# Substitutions in a minibinder against a DinB-like protein

The target was a DinB-like domain-containing protein from Bacteroidota.

Target sequence: MKEVKPQSFVRWFDRQFDSNTGSEYFDEFLKLLEDFPAVLNQVLKSCPTEVSTRKMGDKWSVNENIGHLILLEDLWRIRFRDIMKGKPDMSTADLSNTATDQSSFNKMVVEELINDLVSEREKTIVMLQKLSEEDLLKTSMHPRLKQPMNIIDLMHFVAEHDLHHLHTIKSIIGTM

Starting minibinder: MTEEEIIREKEEKFFKAAEKEYPGLSDEELYFLLLQNPKSELFEMYEKVFGTDDKESFKKLYNAIFN

Computed backbone of the complex, before any changes:
Amino acid sequence: MKEVKPQSFVRWFDRQFDSNTGSEYFDEFLKLLEDFPAVLNQVLKSCPTEVSTRKMGDKWSVNENIGHLILLEDLWRIRFRDIMKGKPDMSTADLSNTATDQSSFNKMVVEELINDLVSEREKTIVMLQKLSEEDLLKTSMHPRLKQPMNIIDLMHFVAEHDLHHLHTIKSIIGTM
Amino acid sequence: MTEEEIIREKEEKFFKAAEKEYPGLSDEELYFLLLQNPKSELFEMYEKVFGTDDKESFKKLYNAIFN
Repeated sequence: MKEVKPQSFVRWFDRQFDSNTGSEYFDEFLKLLEDFPAVLNQVLKSCPTEVSTRKMGDKWSVNENIGHLILLEDLWRIRFRDIMKGKPDMSTADLSNTATDQSSFNKMVVEELINDLVSEREKTIVMLQKLSEEDLLKTSMHPRLKQPMNIIDLMHFVAEHDLHHLHTIKSIIGTM
Repeated sequence: MTEEEIIREKEEKFFKAAEKEYPGLSDEELYFLLLQNPKSELFEMYEKVFGTDDKESFKKLYNAIFN
């Protein structure tokens, strides 16, 4: 198991990622992805509902951050399929995040959001568990990073995106 | 150039301008300071830096940085 080192602060769009990560990391990253909803749930057990729905201006609430993760899971599965199909370029993200802004996540309780995240992540885990060794060697170009990414690289990217939003959620909770 | 690439370049320019506005802060300190600012104040800085009042373009940048 690769030892995880402390990360210094880096803005999300400045994050650098490895390319051509070896398949020996597949199980490690699969476990990080599989465990994430439980990690998030543990952080949120100390978060009252009035805090999780609180908005400071137009900044996303805790609930909206969770909802964003739920909505993005479909994009991640699309991008994994892009890699498996050998598409030259991965599908792009909706950078306006209109779906998140127009959703009713602040009318839901945290438990409902966590259950939805578990369900969405389980679909991704099942998809990844079916991949062959040949699938793990395929690549597709990331639309922003401008580098080829294999399945392992994208798994790492998703895991780090999870942590980015976990840190955002912790920051919101910590300012209250 | 992809839309994601364009936003990455705008982020860099935006933070360069913010460094001038709030000198002496580390990247982390500046990020958290800006995160606490009202979105309207960040939009005013966006207008100054990019010379446009395009709210959709600002929304994309804001979400890339803070959401």

All structures and binding effects here were computed, and would need experiments to confirm them.

## E11Q and E28L

In the computational screen, E11Q with E28L was predicted to weaken binding. The substitutions removed negative charges from binder helices 1 and 2. Neither this mutant nor the starting design could be placed reliably on the target, so no contacts explained the loss. The start remained the baseline.

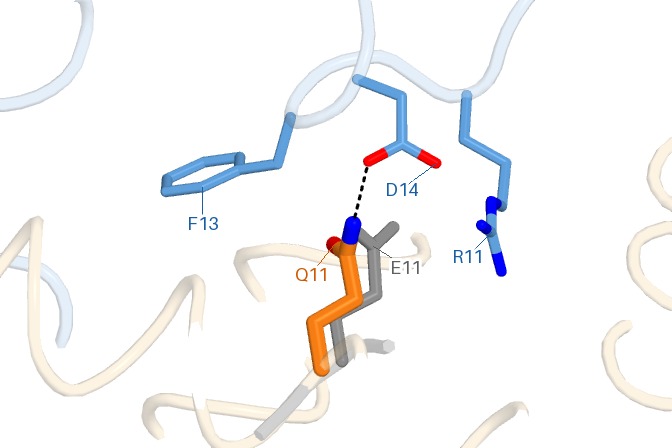
E11Q near target Arg11, Phe13 and Asp14, with the old side chain gray, the new one orange and target residues blue. Throughout, dashed lines are the polar contacts of just the one model drawn; only those that persist from model to model count as bonds in the text.

## K60F and Y62W

Grafting K60F and Y62W onto the baseline loosened its predicted grip. Both put large aromatic side chains on binder helix 4, but the binding geometry stayed uncertain, leaving the cause unknown. Neither was kept.

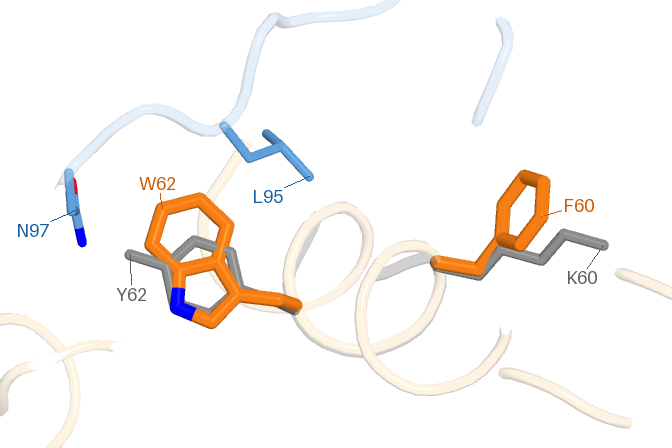
K60F and Y62W near target Leu95 and Asn97, with the old binder laid onto the new pose.

## F15D and Y31K

The computed verdict on F15D with Y31K was a probable loss in affinity. Charged residues replaced aromatics in binder helices 1 and 2, possibly costing hydrophobic packing, though no trustworthy pose existed to check this. The baseline stood.

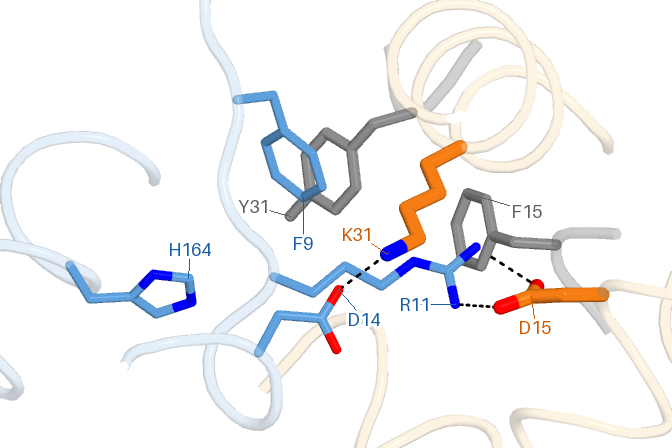
F15D and Y31K near target Phe9, Arg11, Asp14 and His164.

## E4Y and F32Y

With E4Y and F32Y, predicted affinity improved over the baseline, and a well-defined pose emerged. Binder Tyr4, in helix 1, nestled against target Thr92, Leu95, Pro143 and Arg144 and hydrogen-bonded to the backbone of target Ala93. Binder Tyr32, in helix 2, met target Phe9 and His167.

An aromatic ring plausibly suited the partly nonpolar patch better than glutamate had, although either substitution could have driven the gain. Both entered the baseline.

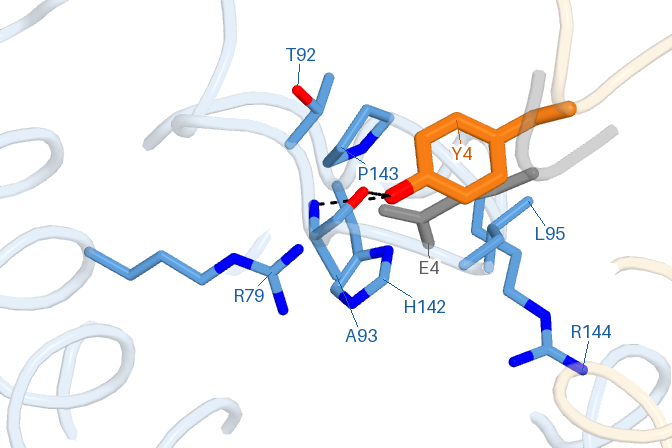
E4Y among target Arg79, Thr92, Ala93, Leu95, His142, Pro143 and Arg144.

## E3R and E28P

E3R with E28P yielded a binder predicted to grip far less firmly than the baseline. Binder Glu3 had rested on target Leu95, and binder Glu28 on target Phe9, but the mutant had no dependable pose. The charge reversal in helix 1 could not be separated from the proline in helix 2, and the pair was dropped.

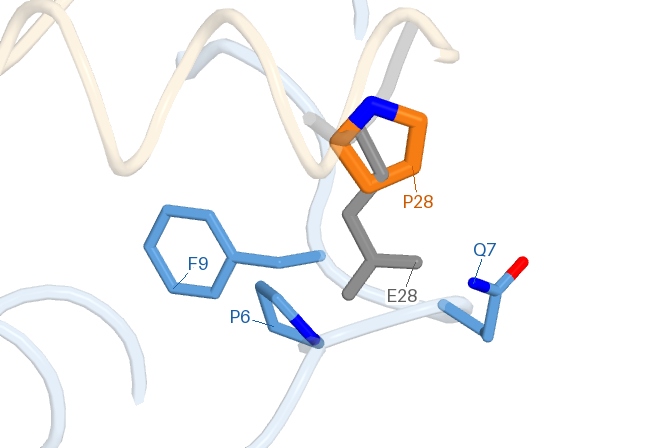
E28P near target Pro6, Gln7 and Phe9.

## R8A and E28A

The screen predicted weaker binding for R8A with E28A. Binder Arg8, in helix 1, had lain against target Phe13, hydrogen-bonded to its backbone and formed a salt bridge with target Asp14. Alanine there only grazed Phe13. Binder Ala28 still reached target Phe9, making the missing arginine the likelier cause. The baseline was unchanged.

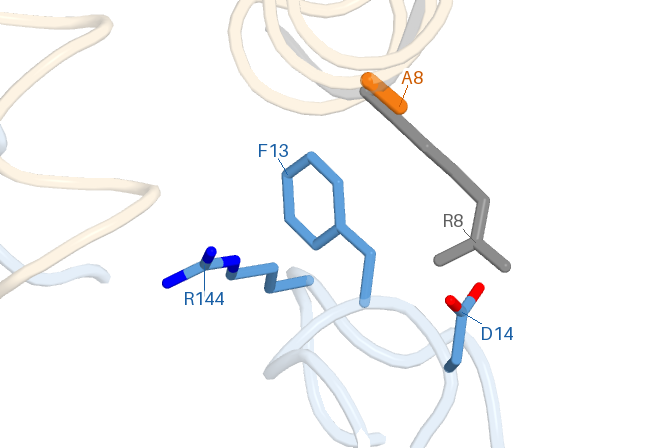
R8A near target Phe13, Asp14 and Arg144.

## E11A and E28P

Adding E11A and E28P to the baseline loosened its modelled hold. Binder Glu11 had paired with target Arg11 and touched target Phe13, whereas alanine made no lasting contact. Binder Pro28 still met target Phe9. The lost salt bridge may have outweighed both relief from repulsion by target Asp14 and new backbone hydrogen bonds from binder Ala64 and Ile65. The mutant was set aside.

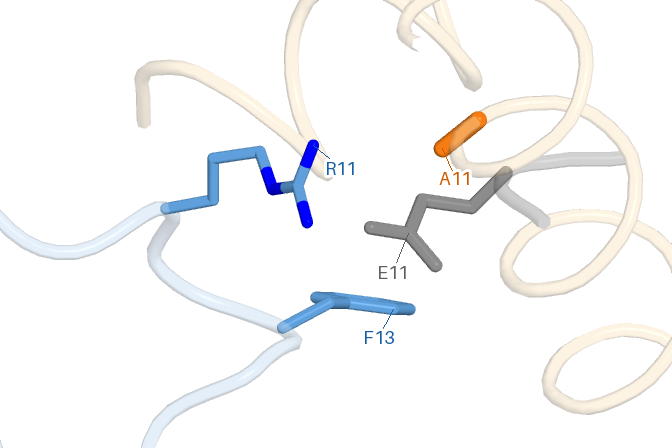
E11A near target Arg11 and Phe13.

## L35D and N67V

The prediction for L35D with N67V read as a probable gain in affinity. Binder Asp35, in helix 2, preserved a backbone hydrogen bond to target Lys59. The binder's terminal Val67 leaned on target Trp60, as asparagine had, while its backbone bonded to target His164 and His165 instead of His68, His161 and His165. Binder Asp27 also gained a salt bridge to target Arg11.

Valine may have suited the indole ring, and aspartate the nearby positive lysine. Both were carried forward.

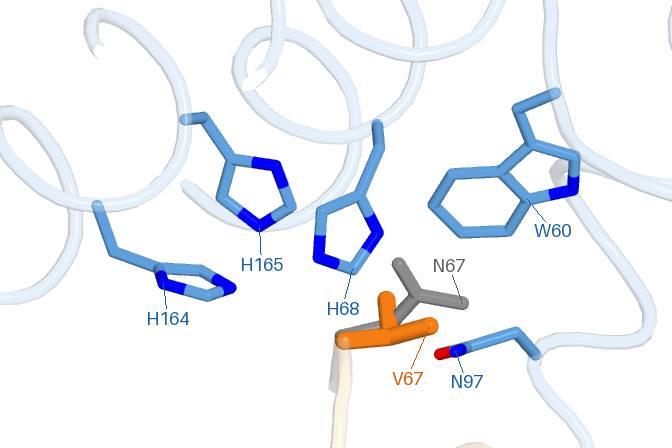
N67V among target Trp60, His68, Asn97, His164 and His165.

## I7V and E11S

With I7V and E11S, computed affinity fell below the baseline. In binder helix 1, Val7 maintained contact with target Phe13, but Ser11 scarcely reached target Arg11. That arginine lost salt bridges to binder positions 11, 12 and 27, a plausible reason for the decline. The pair was not adopted.

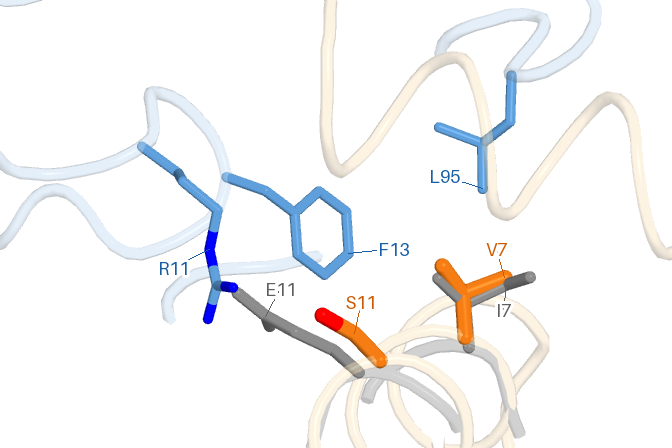
I7V and E11S near target Arg11, Phe13 and Leu95.

## E5D and V67I

E5D with V67I gave a binder expected to grip about as firmly as the baseline. Binder Asp5 formed a salt bridge with target Lys146, which glutamate had only brushed. Binder Ile67 retained valine's contacts and added target His68. The extra contacts brought no clear benefit, so the baseline stayed.

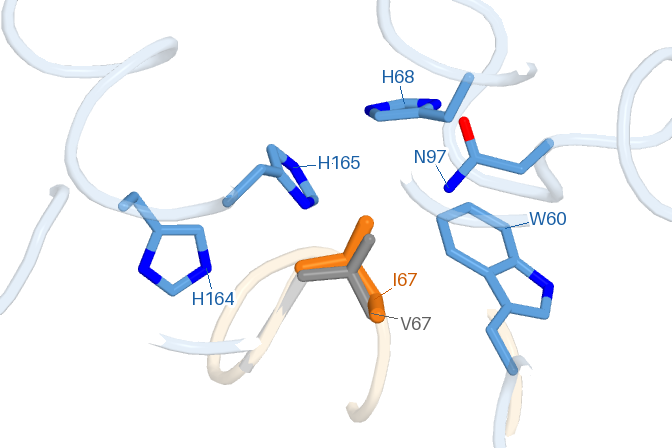
V67I among target Trp60, His68, Asn97, His164 and His165.

## I7A and R8H

In the screen, I7A with R8H was predicted to weaken binding. Both new helix 1 residues still touched target Phe13, but binder His8, shorter than arginine and mostly neutral, lacked the salt bridge to target Asp14. Alanine's smaller nonpolar surface may also have mattered. Neither was retained.

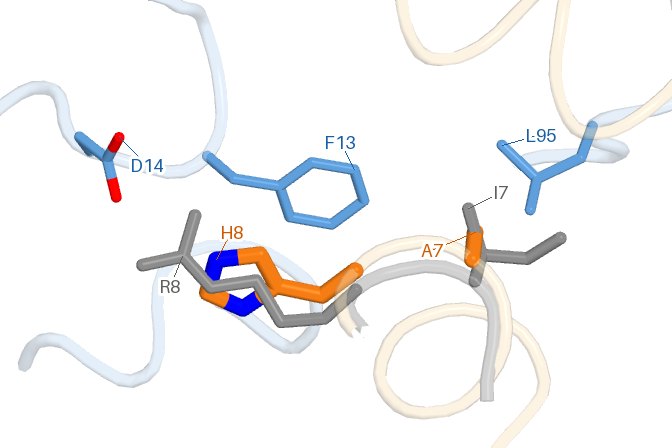
I7A and R8H near target Phe13, Asp14 and Leu95.

## R8E and K59Q

Grafting R8E and K59Q onto the baseline weakened its computed grip. Binder Glu8 stayed against target Phe13 but could not pair with target Asp14. In helix 4, binder Gln59 lost lysine's salt bridge to target Asp101 and most of its contact with target Ser96. Removing two positive partners of target acids probably hurt, and the mutant was discarded.

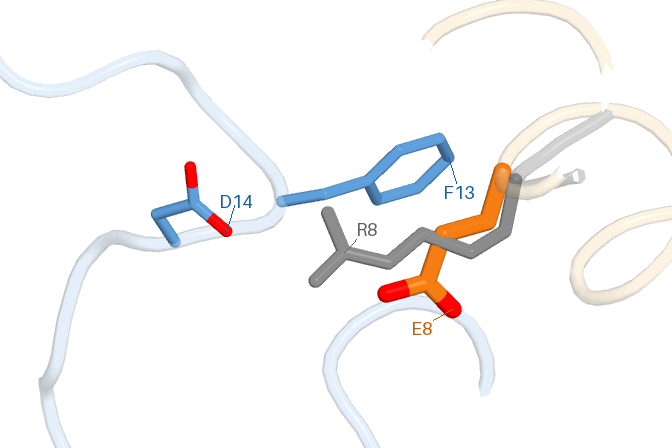
R8E near target Phe13 and Asp14.

## E28P and K39L

For E28P with K39L, the calculations pointed to a probable gain in affinity. Binder Leu39, in helix 3, lay against target Asp58 and Lys59, as lysine had. Binder Pro28 only skimmed target Phe9, while binder Tyr31 gained contact with target Arg11.

Leucine may have preserved packing while removing a positive charge beside target Lys59, though its effect was not isolated. This mutant became the baseline.

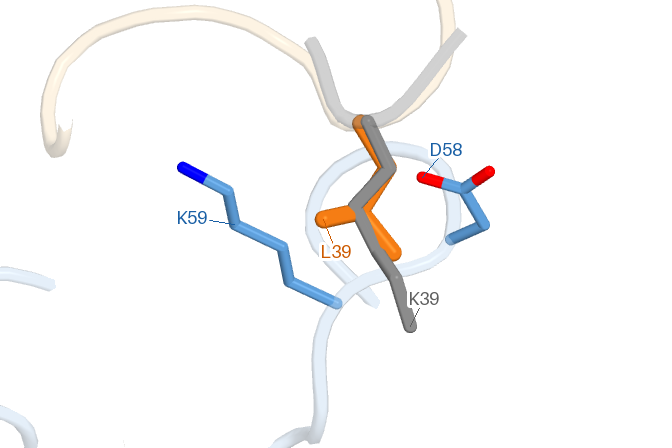
K39L near target Asp58 and Lys59.

## R8Y and F15L

With R8Y and F15L, predicted affinity dropped far below the baseline. Binder Arg8 had engaged target Phe13 and Asp14, and binder Phe15 had pressed against target Arg11. The mutant could no longer be placed reliably, perhaps because two supports on helix 1 changed at once. The baseline held.

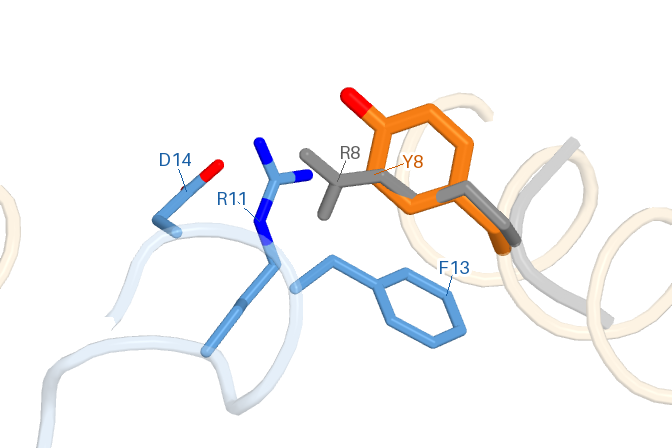
R8Y near target Arg11, Phe13 and Asp14.

## E11S and E12D

E11S with E12D produced a binder modelled to grip more firmly than the baseline. Binder Ser11 exchanged glutamate's salt bridge for hydrogen bonds to target Arg11. Binder Asp12, replacing a glutamate with no persistent contact, supplied that bridge instead, despite lying near target Asp14.

Serine had fared worse alongside I7V, on an earlier baseline, suggesting that its value depended on a neighboring acid pairing with the arginine. Both substitutions were kept.

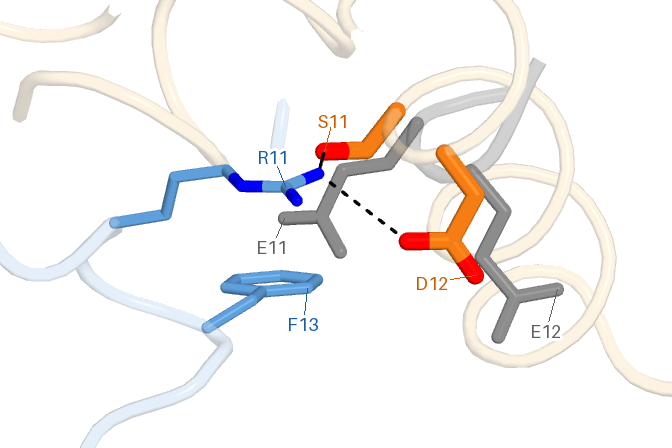
E11S and E12D near target Arg11 and Phe13.

## K59L and N63T

The screen predicted much weaker binding for K59L with N63T, both in helix 4. Binder Leu59 lost the salt bridge to target Asp101. Binder Thr63 kept a hydrogen bond to target Leu95 but traded target Ser96 for Asn97, and binder Glu56 also lost its bond to Ser96. As with K59Q, the missing charge was a plausible contributor. Neither substitution was kept.

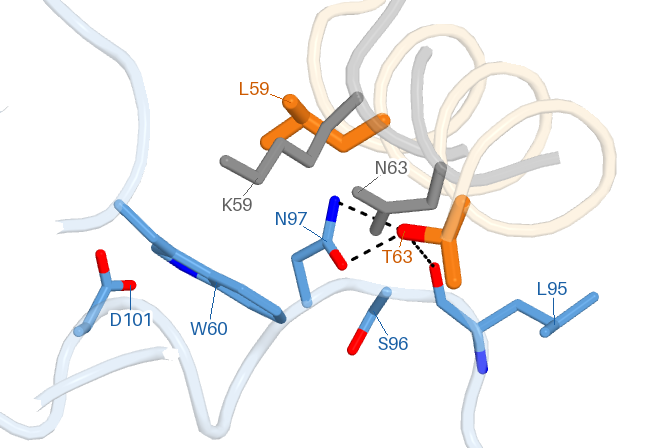
K59L and N63T among target Trp60, Leu95, Ser96, Asn97 and Asp101.

## The final design

The best design carried E4Y, E11S, E12D, E28P, F32Y, L35D, K39L and N67V. It was predicted to bind far better than the start, with a confidently modelled interface.

Final sequence: MTEYEIIREKSDKFFKAAEKEYPGLSDPELYYLLDQNPLSELFEMYEKVFGTDDKESFKKLYNAIFV

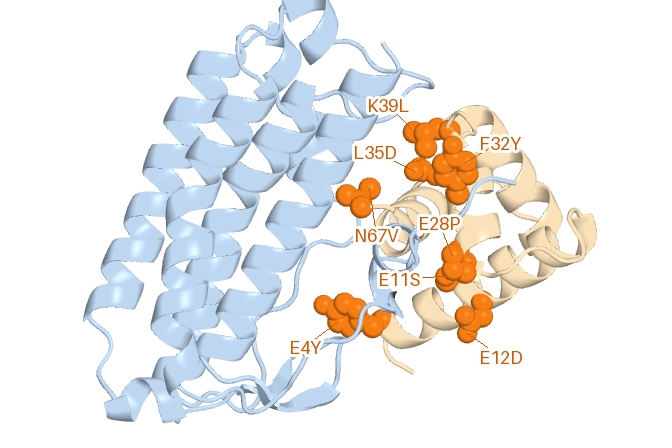
The final complex, with the target pale blue, the binder pale orange and side chains that differ from the start as orange spheres.

## What this target wanted from a binder

On binder helix 1, the predictions favored tyrosine at position 4, against target Phe13, Leu95, Pro143 and Arg144. They also favored arginine at binder position 8, which ended up hydrogen-bonded to the backbone of target Phe13. Target Arg11 was best served by mixed chemistry: hydrogen bonds from binder Ser11, negative charge from binder Asp12 and Asp27, and aromatic packing from binder Phe15 and Tyr31.

Further along, the favored binder set aromatic Tyr32 against target Phe9, and acidic Asp35 and nonpolar Leu39 against target Lys59. Binder helix 4 offered positive Lys59 to target Asp101 and polar Asn63 to the backbone of target Leu95 and Ser96. At binder position 67, valine and isoleucine both appeared to suit target Trp60.

The predictions argued against replacing binder Arg8, Phe15 or Lys59, shrinking binder Ile7, or stripping target Arg11 of its acidic partners. Because every mutant carried two substitutions, these preferences remained inferences, and E11S and E28P each appeared in both predicted gains and losses.